The target is the transcriptional regulator MraZ from Chloroflexota.

Target sequence: MFLGEYTHALDLKGRLTIPARFRSELEAGLVVTRGAEPCLVIYPQEEWVALARRAAQMPTASRTARSYTRRLFGGAHEATLDKMGRILVPSFLRDYAGITDEAVVVGLNTYIEVWNPERWRQSLEEDSENLEAILADVARMGV

Starting minibinder: REENEEELEEIQRLYRELGLDELAELLREAYERMANEAGEEEYNEFAAIMYRLYYVLRYMREKRQ

Computed backbone of the complex, before any changes:
Amino acid sequence: MFLGEYTHALDLKGRLTIPARFRSELEAGLVVTRGAEPCLVIYPQEEWVALARRAAQMPTASRTARSYTRRLFGGAHEATLDKMGRILVPSFLRDYAGITDEAVVVGLNTYIEVWNPERWRQSLEEDSENLEAILADVARMGV
Amino acid sequence: REENEEELEEIQRLYRELGLDELAELLREAYERMANEAGEEEYNEFAAIMYRLYYVLRYMREKRQ
């Protein structure tokens, strides 16, 4: 379970420090890929396998399903934490998310998002203006 | 699911601090339904939204300062 918001620098090689609180659940490996929003998503290996299994059950004739699958799997990069708790984020993923010298690392229960700091701030501002819509989504989930 | 109770309590405290008491109660009601009735995937989607709301509320509090 991941909760918390952290701002970390990337080194010159593109290594991102993972918050210490998140590292124990990533010890078996992780996958970094593109998010649906202009960010990156990190899945623990176990969660990635479960996601991949669910995606394999999606209709292949659906344009939406194919676009989702292409984005998710086409950019997937397997990684492990180094001894300093860092992962290398490949340049094509950094380019996608607009990440250069620092990133915001955000826990979302079963996965992590990694954001350009300004994009993260803009996303929060947009959500703050749309609280009613977000609450409607929560209400629909409650049956 | 019980492991998310501490996070829910902190989120509710932030809602109340911001004068959003009705939202705190709505979130508590939704949490109780999801914790008792939802399957694992549905609960996990709910929890991600709950955490997103937590970050939004913190952002709103910081803007007021």

All structures and binding effects described here are predicted by computation, and none has been measured.

## Round 1: L26M

What happens when L26, in the binder's second helix, becomes methionine?

Prediction: Modelled binding is essentially unchanged. The leucine has no consistent contact with MraZ, whereas the longer methionine reaches target L135, and binder E42 gains a hydrogen bond to the backbone of target G142. These additions bring no clear benefit, so the starting design remains the incumbent, the best so far.

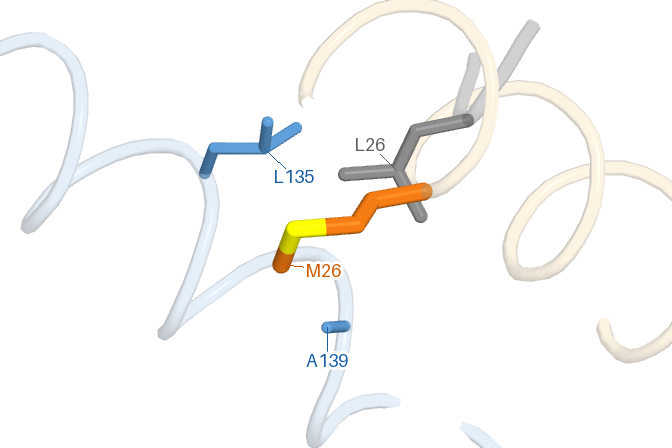
L26M is shown near target L135 and A139, with the old side chain gray, the new one orange and target residues blue. Throughout, dashed lines are the polar contacts of just the one model drawn; some don't hold up in repeat predictions, and the text doesn't count them.

## Round 2: N44H

How does histidine fare in place of N44, in the binder's third helix?

Prediction: The two designs come out level. Asparagine hydrogen-bonds to target N109 and rests against T110, while histidine keeps only the T110 contact. That hydrogen bond appears dispensable, but the substitution offers no advantage and is dropped.

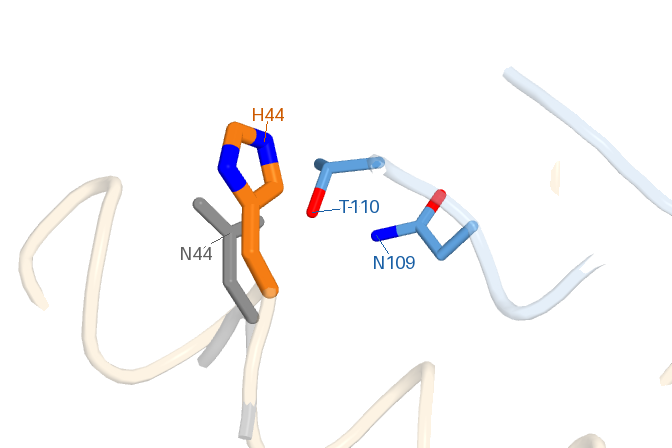
N44H is shown with target N109 and T110.

## Round 3: E37D

Does it matter if E37, in the binder's second helix, is shortened to aspartate?

Prediction: The variant is about as likely to bind, by the model. Neither side chain makes lasting contact with the target, and the negative charge is preserved, which probably explains the indifference. The incumbent stays.

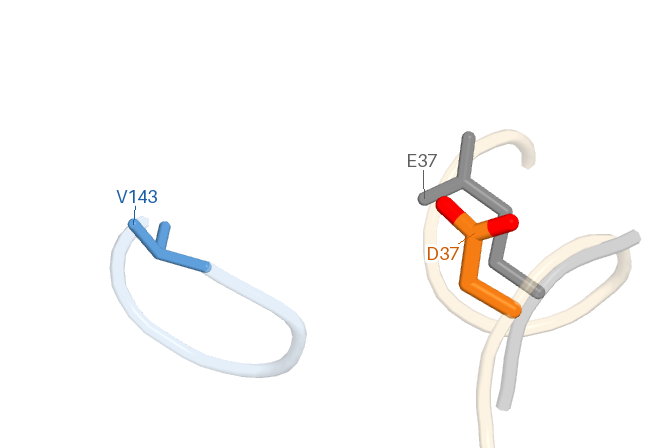
E37D is shown with target V143.

## Round 4: E41A

What follows from trimming E41, in the binder's third helix, to alanine?

Prediction: Computed binding holds steady. The glutamate lies against target R54 and forms a salt bridge with it. Alanine gives up both interactions, while binder E45 picks up target M141. Exposed salt bridges often contribute little because water competes for the charges, which may be the case here. The substitution is not kept.

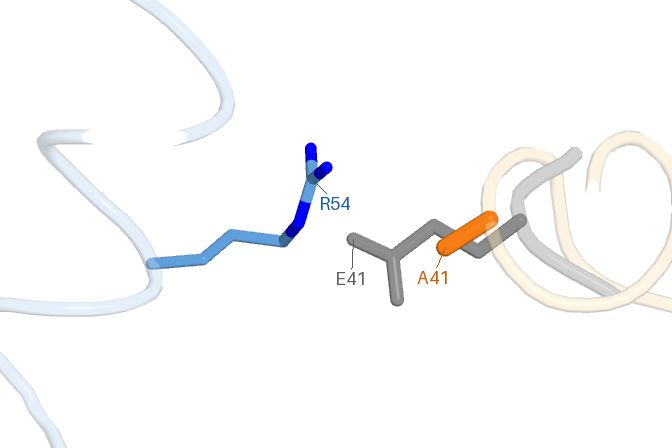
E41A is shown with target R54.

## Round 5: A30W

What does tryptophan do in place of A30, in the binder's second helix?

Prediction: The modelled interface deteriorates. Alanine only grazes target V138, whereas tryptophan presses against M141 and G142. Binder L57 gains contact with target L131, and binder R58 pairs with target E5. However, binder F46 and I49 lose target V138, and binder L23 loses target L135. The large ring seems to displace existing hydrophobic packing, and A30 stays.

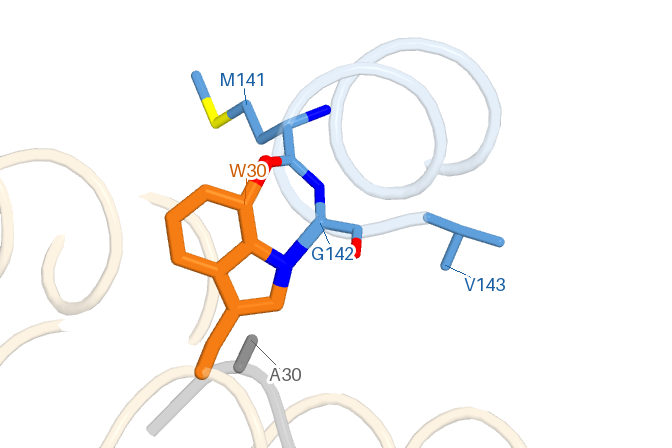
A30W is shown with target M141, G142 and V143, with the old binder overlaid on the new pose.

## Round 6: E7M

How does the design respond when E7, in the binder's first helix, becomes methionine?

Prediction: There is no appreciable change in modelled binding. Both side chains lie against target L3, and binder L27 now touches target L135. Methionine might seem the more natural partner for a leucine, but glutamate's hydrocarbon stem apparently serves as well. The incumbent is unchanged.

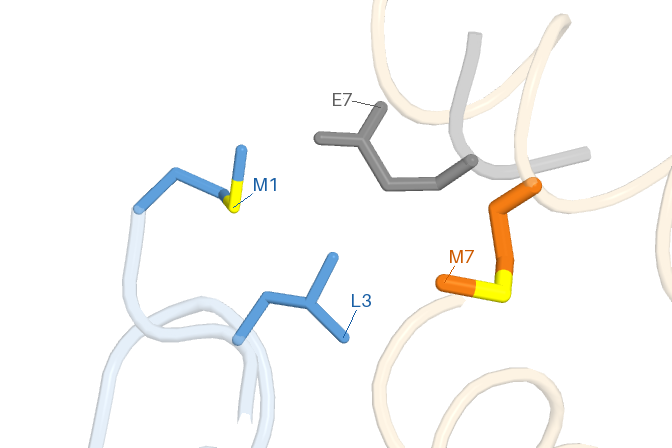
E7M is shown with target M1 and L3.

## Round 7: Y54R

What is the effect of replacing Y54, in the binder's third helix, with arginine?

Prediction: The substitution is predicted to boost binding. Tyrosine packs against target L3, which arginine only brushes, so the gains appear elsewhere. Binder L23 meets target E132, binder L27 meets target L135, and binder N44 adds a backbone hydrogen bond with target N109, although binder R52 loses contact with target W120.

Removing the ring may let the helices settle differently, but the arginine's own contacts do not explain the result. The Y54R design becomes the incumbent, and subsequent substitutions build on it.

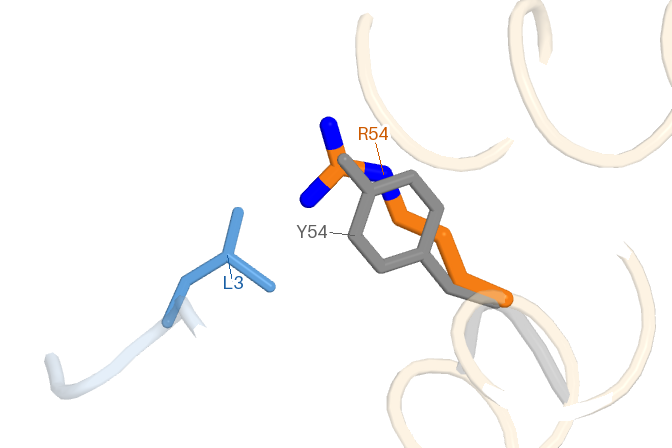
Y54R is shown with target L3.

## Round 8: Y55W

How does tryptophan compare with Y55, in the binder's third helix?

Prediction: The variant is far less likely to bind, by the model, and cannot be placed reliably on the target. Tyrosine nestles among target G4, E5, V106 and W120 and hydrogen-bonds to the backbone of G4 and G107. Tryptophan is bulkier and lacks the hydroxyl, so it probably cannot reproduce this combination of shape and polarity. Y55 is retained.

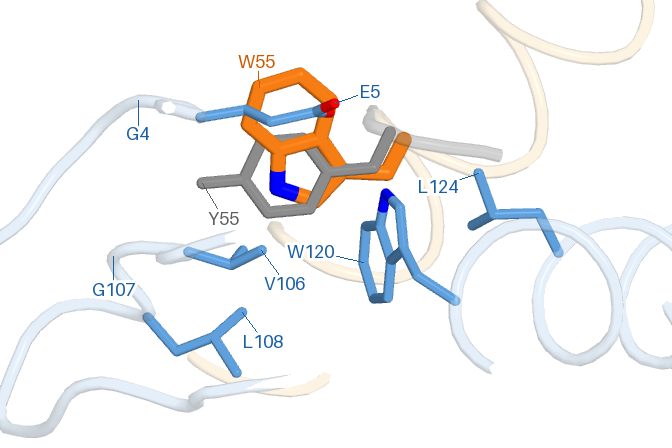
Y55W is shown with target G4, E5, V106, G107, L108, W120 and L124.

## Round 9: M60R

What happens when M60, late in the binder's third helix, becomes arginine?

Prediction: This design comes out behind in the prediction. Methionine rests on target S128 and L131. Arginine keeps those contacts and adds a hydrogen bond to the S128 backbone, while binder L57 also reaches L131. The cost of placing a charge beside a hydrophobic leucine may outweigh these additions. The incumbent keeps M60.

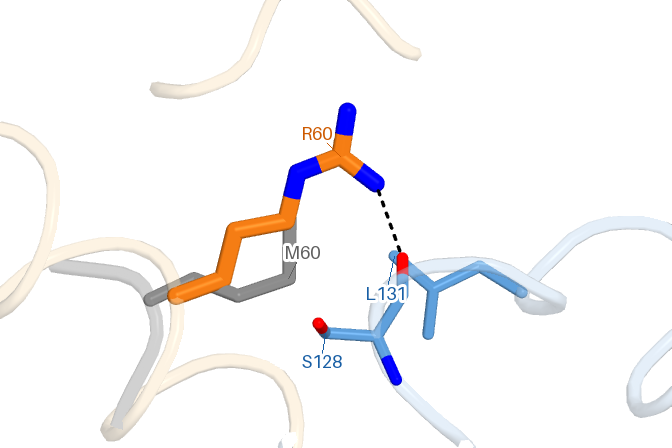
M60R is shown with target S128 and L131.

## Round 10: F46I

How does isoleucine fare in place of F46, in the binder's third helix?

Prediction: The modelled interface deteriorates sharply. Both residues touch target V138 and M141. Elsewhere, binder M34 gains target G142, but binder L23 loses target E132, and binder R33 loses its hydrogen bond to the backbone of target M141. A smaller, branched side chain probably fills the space less well than a flat ring, even with the same partners. The substitution is discarded.

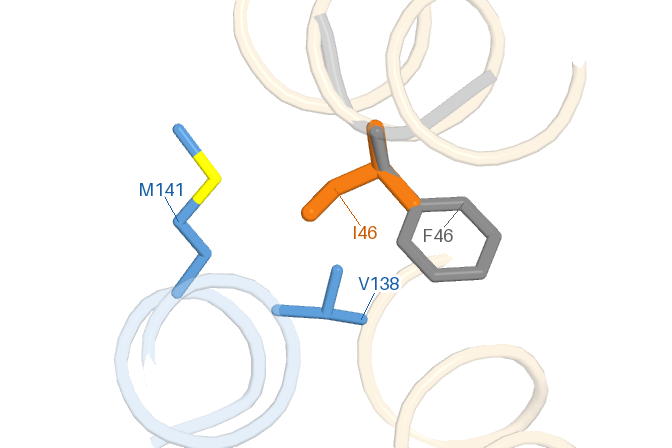
F46I is shown with target V138 and M141.

## Round 11: L27V

What follows when L27, in the binder's second helix, becomes valine?

Prediction: The variant is predicted to bind worse. Leucine reaches target L135, but the shorter valine makes no stable target contact, and binder R33 again loses its bond to the backbone of target M141. Reach seems to matter here, and valine's weaker preference for helices may add to the cost. L27 stays.

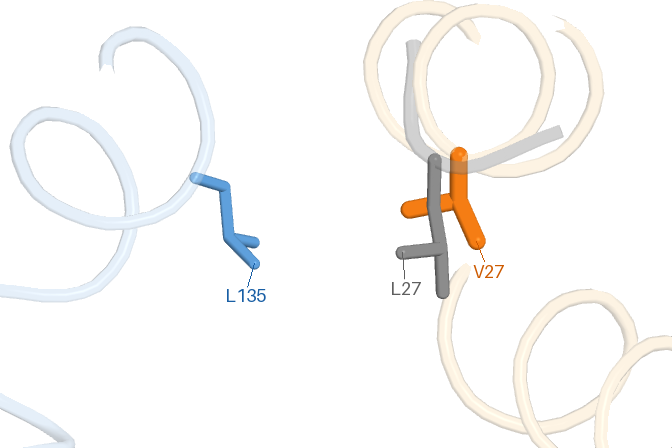
L27V is shown with target L135.

## Round 12: L23K

What does lysine do in place of L23, in the binder's second helix?

Prediction: Neither design pulls ahead in the prediction. Leucine contacts target E132 and L135, and lysine preserves both while forming a salt bridge with E132. Its long stem can plausibly stand in for leucine, but the charge pair brings no net gain. The incumbent stands.

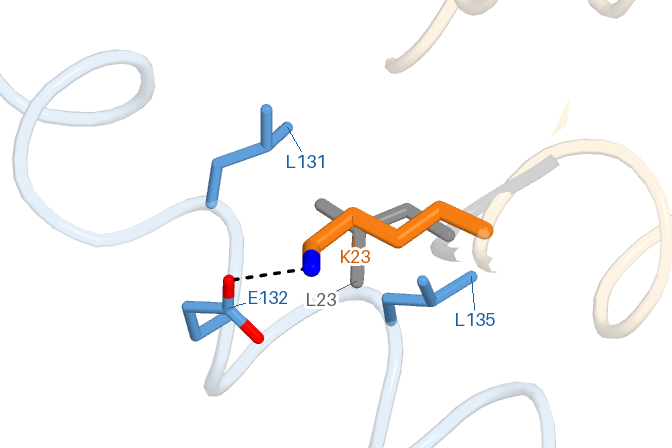
L23K is shown with target L131, E132 and L135.

## Round 13: R52P

How does the design respond when R52, midway along the binder's third helix, becomes proline?

Prediction: The substitution is predicted to diminish binding severely, and no dependable bound arrangement emerges. Arginine forms salt bridges with target E37, E113 and D127 and a hydrogen bond to S123. Proline removes the charge that suits this acidic cluster and also tends to break helices. Either effect could be responsible, and this round cannot separate them. R52 is kept.

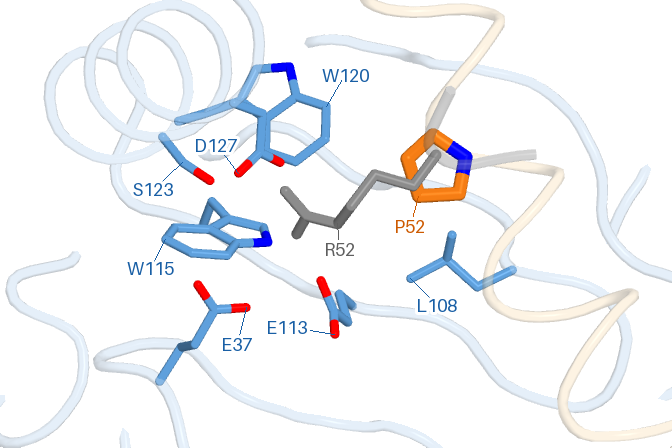
R52P is shown with target E37, L108, E113, W115, W120, S123 and D127, with the variant overlaid on the earlier design's pose.

## Round 14: A48Y

What is the effect of replacing A48, in the binder's third helix, with tyrosine?

Prediction: The variant falls far behind in the prediction. Alanine sits against target L108 and Y111. Tyrosine touches the same residues, and binder R33 gains target G142 but loses its bond to the M141 backbone. Binder E7 also loses target L3, and binder E41 loses its packing against target R54. Such scattered losses suggest that the ring wedges the partners out of position. The incumbent keeps alanine.

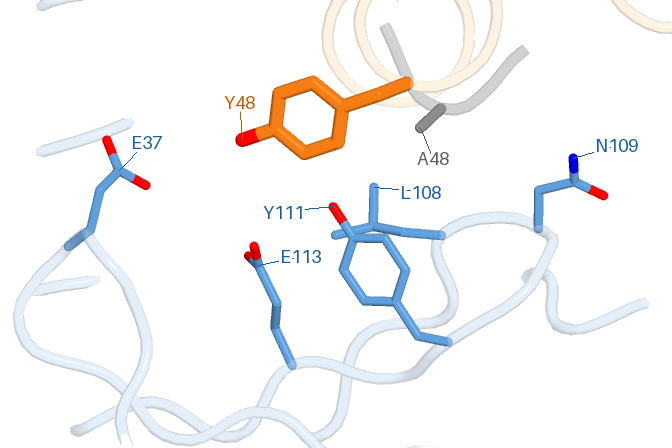
A48Y is shown with target E37, L108, N109, Y111 and E113.

## Round 15: A48T

How does threonine fare at that same binder position?

Prediction: It is less likely to bind than the incumbent, by the model, though the setback is smaller than with tyrosine. Threonine keeps the contact with target Y111 and trades alanine's packing on L108 for a hydrogen bond to its backbone. Neighbouring binder A47 loses target N109. Together, the two substitutions suggest a snug site where added bulk is costly, so A48 stays.

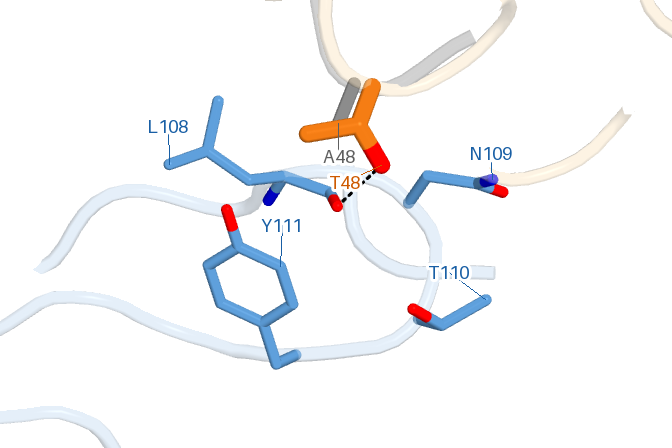
A48T is shown with target L108, N109, T110 and Y111.

## Round 16: Y59L

What happens when Y59, in the binder's third helix, becomes leucine?

Prediction: The design is predicted to bind much worse, with no trustworthy placement on MraZ. Tyrosine lies across target R121, L124 and E125 and hydrogen-bonds to E125. Leucine has neither the broad ring nor the hydroxyl, and this partly charged surface may need both. Y59 remains.

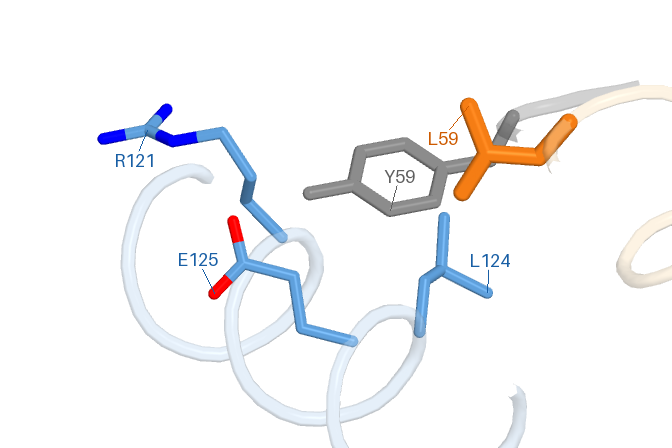
Y59L is shown with target R121, L124 and E125.

## Round 17: F46L

How does leucine compare with phenylalanine at binder position 46?

Prediction: The substitution is predicted to diminish binding, though less than isoleucine does. Leucine holds target V138 but loses M141, while binder A30 gains target V138 and binder M34 gains target G142. Both aliphatic replacements fall short, which points to a preference for the larger ring. Leucine's milder penalty may reflect its greater ease in a helix. The incumbent keeps F46.

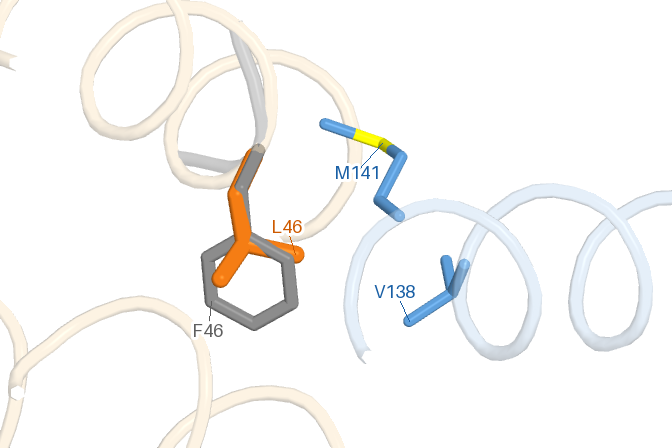
F46L is shown with target V138 and M141.

## Round 18: Y15F

What follows when Y15, in the binder's first helix, becomes phenylalanine?

Prediction: The modelled interface improves. Tyrosine packs against target L135, whereas phenylalanine only skims L131 and L135. Meanwhile, binder L53 gains target L135 and binder R33 gains target V143. Removing a hydroxyl beside these leucines may let the surrounding hydrophobic residues fit together better. Y15F joins Y54R in the new incumbent.

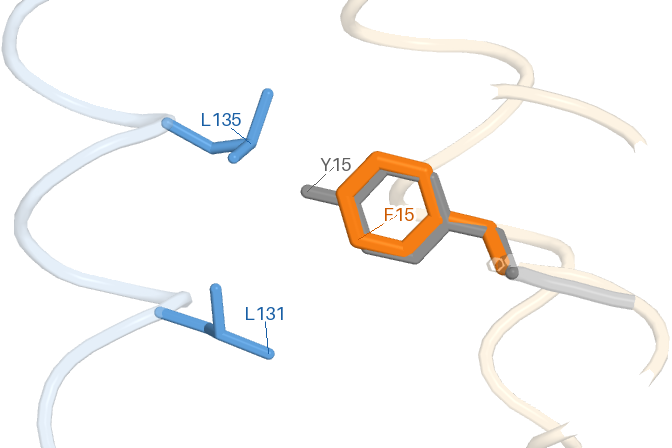
Y15F is shown with target L131 and L135.

## What MraZ wants from a binder

The best design carries Y54R and Y15F and comes out far ahead of the starting design in the prediction, with a confidently modelled interface.

Final sequence: REENEEELEEIQRLFRELGLDELAELLREAYERMANEAGEEEYNEFAAIMYRLRYVLRYMREKRQ

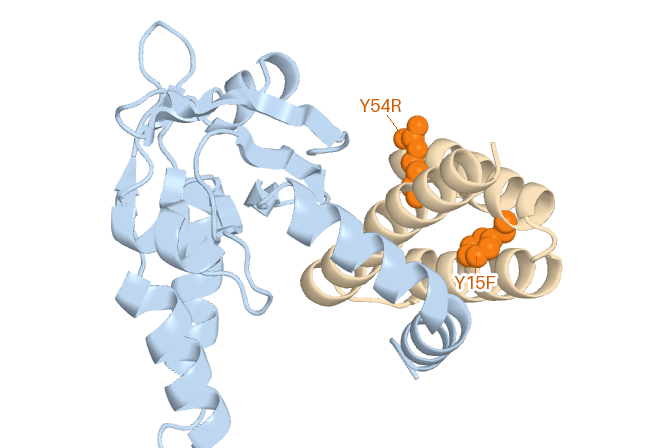
The final complex is shown with the target pale blue, the binder pale orange and the side chains that differ from the start as orange spheres.

The predictions favor an interface carried by the binder's third helix. They call for tyrosine at 55, to meet the backbone of target G4 and G107, and tyrosine at 59, to cover target L124 and bond to E125. Arginine at 52 suits the target's acidic E37, E113 and D127, while position 48 does best with a small alanine against target L108 and Y111.

Along the target's hydrophobic stretch from L131 to M141, the model prefers phenylalanine at binder position 46, leucine at 27 and methionine at 60. It also favors phenylalanine at 15 and arginine at 54, which seem to help indirectly, since both touch the target only lightly. Binder positions 7, 23, 26, 37, 41 and 44 tolerate the substitutions tried without a predicted gain.

The predictions argue against extra bulk at binder positions 30, 48 and 55, smaller side chains at 27, 46 and 59, a positive charge at 60, and proline at 52. Throughout, they favor preserving a close overall fit above adding an individual hydrogen bond or salt bridge.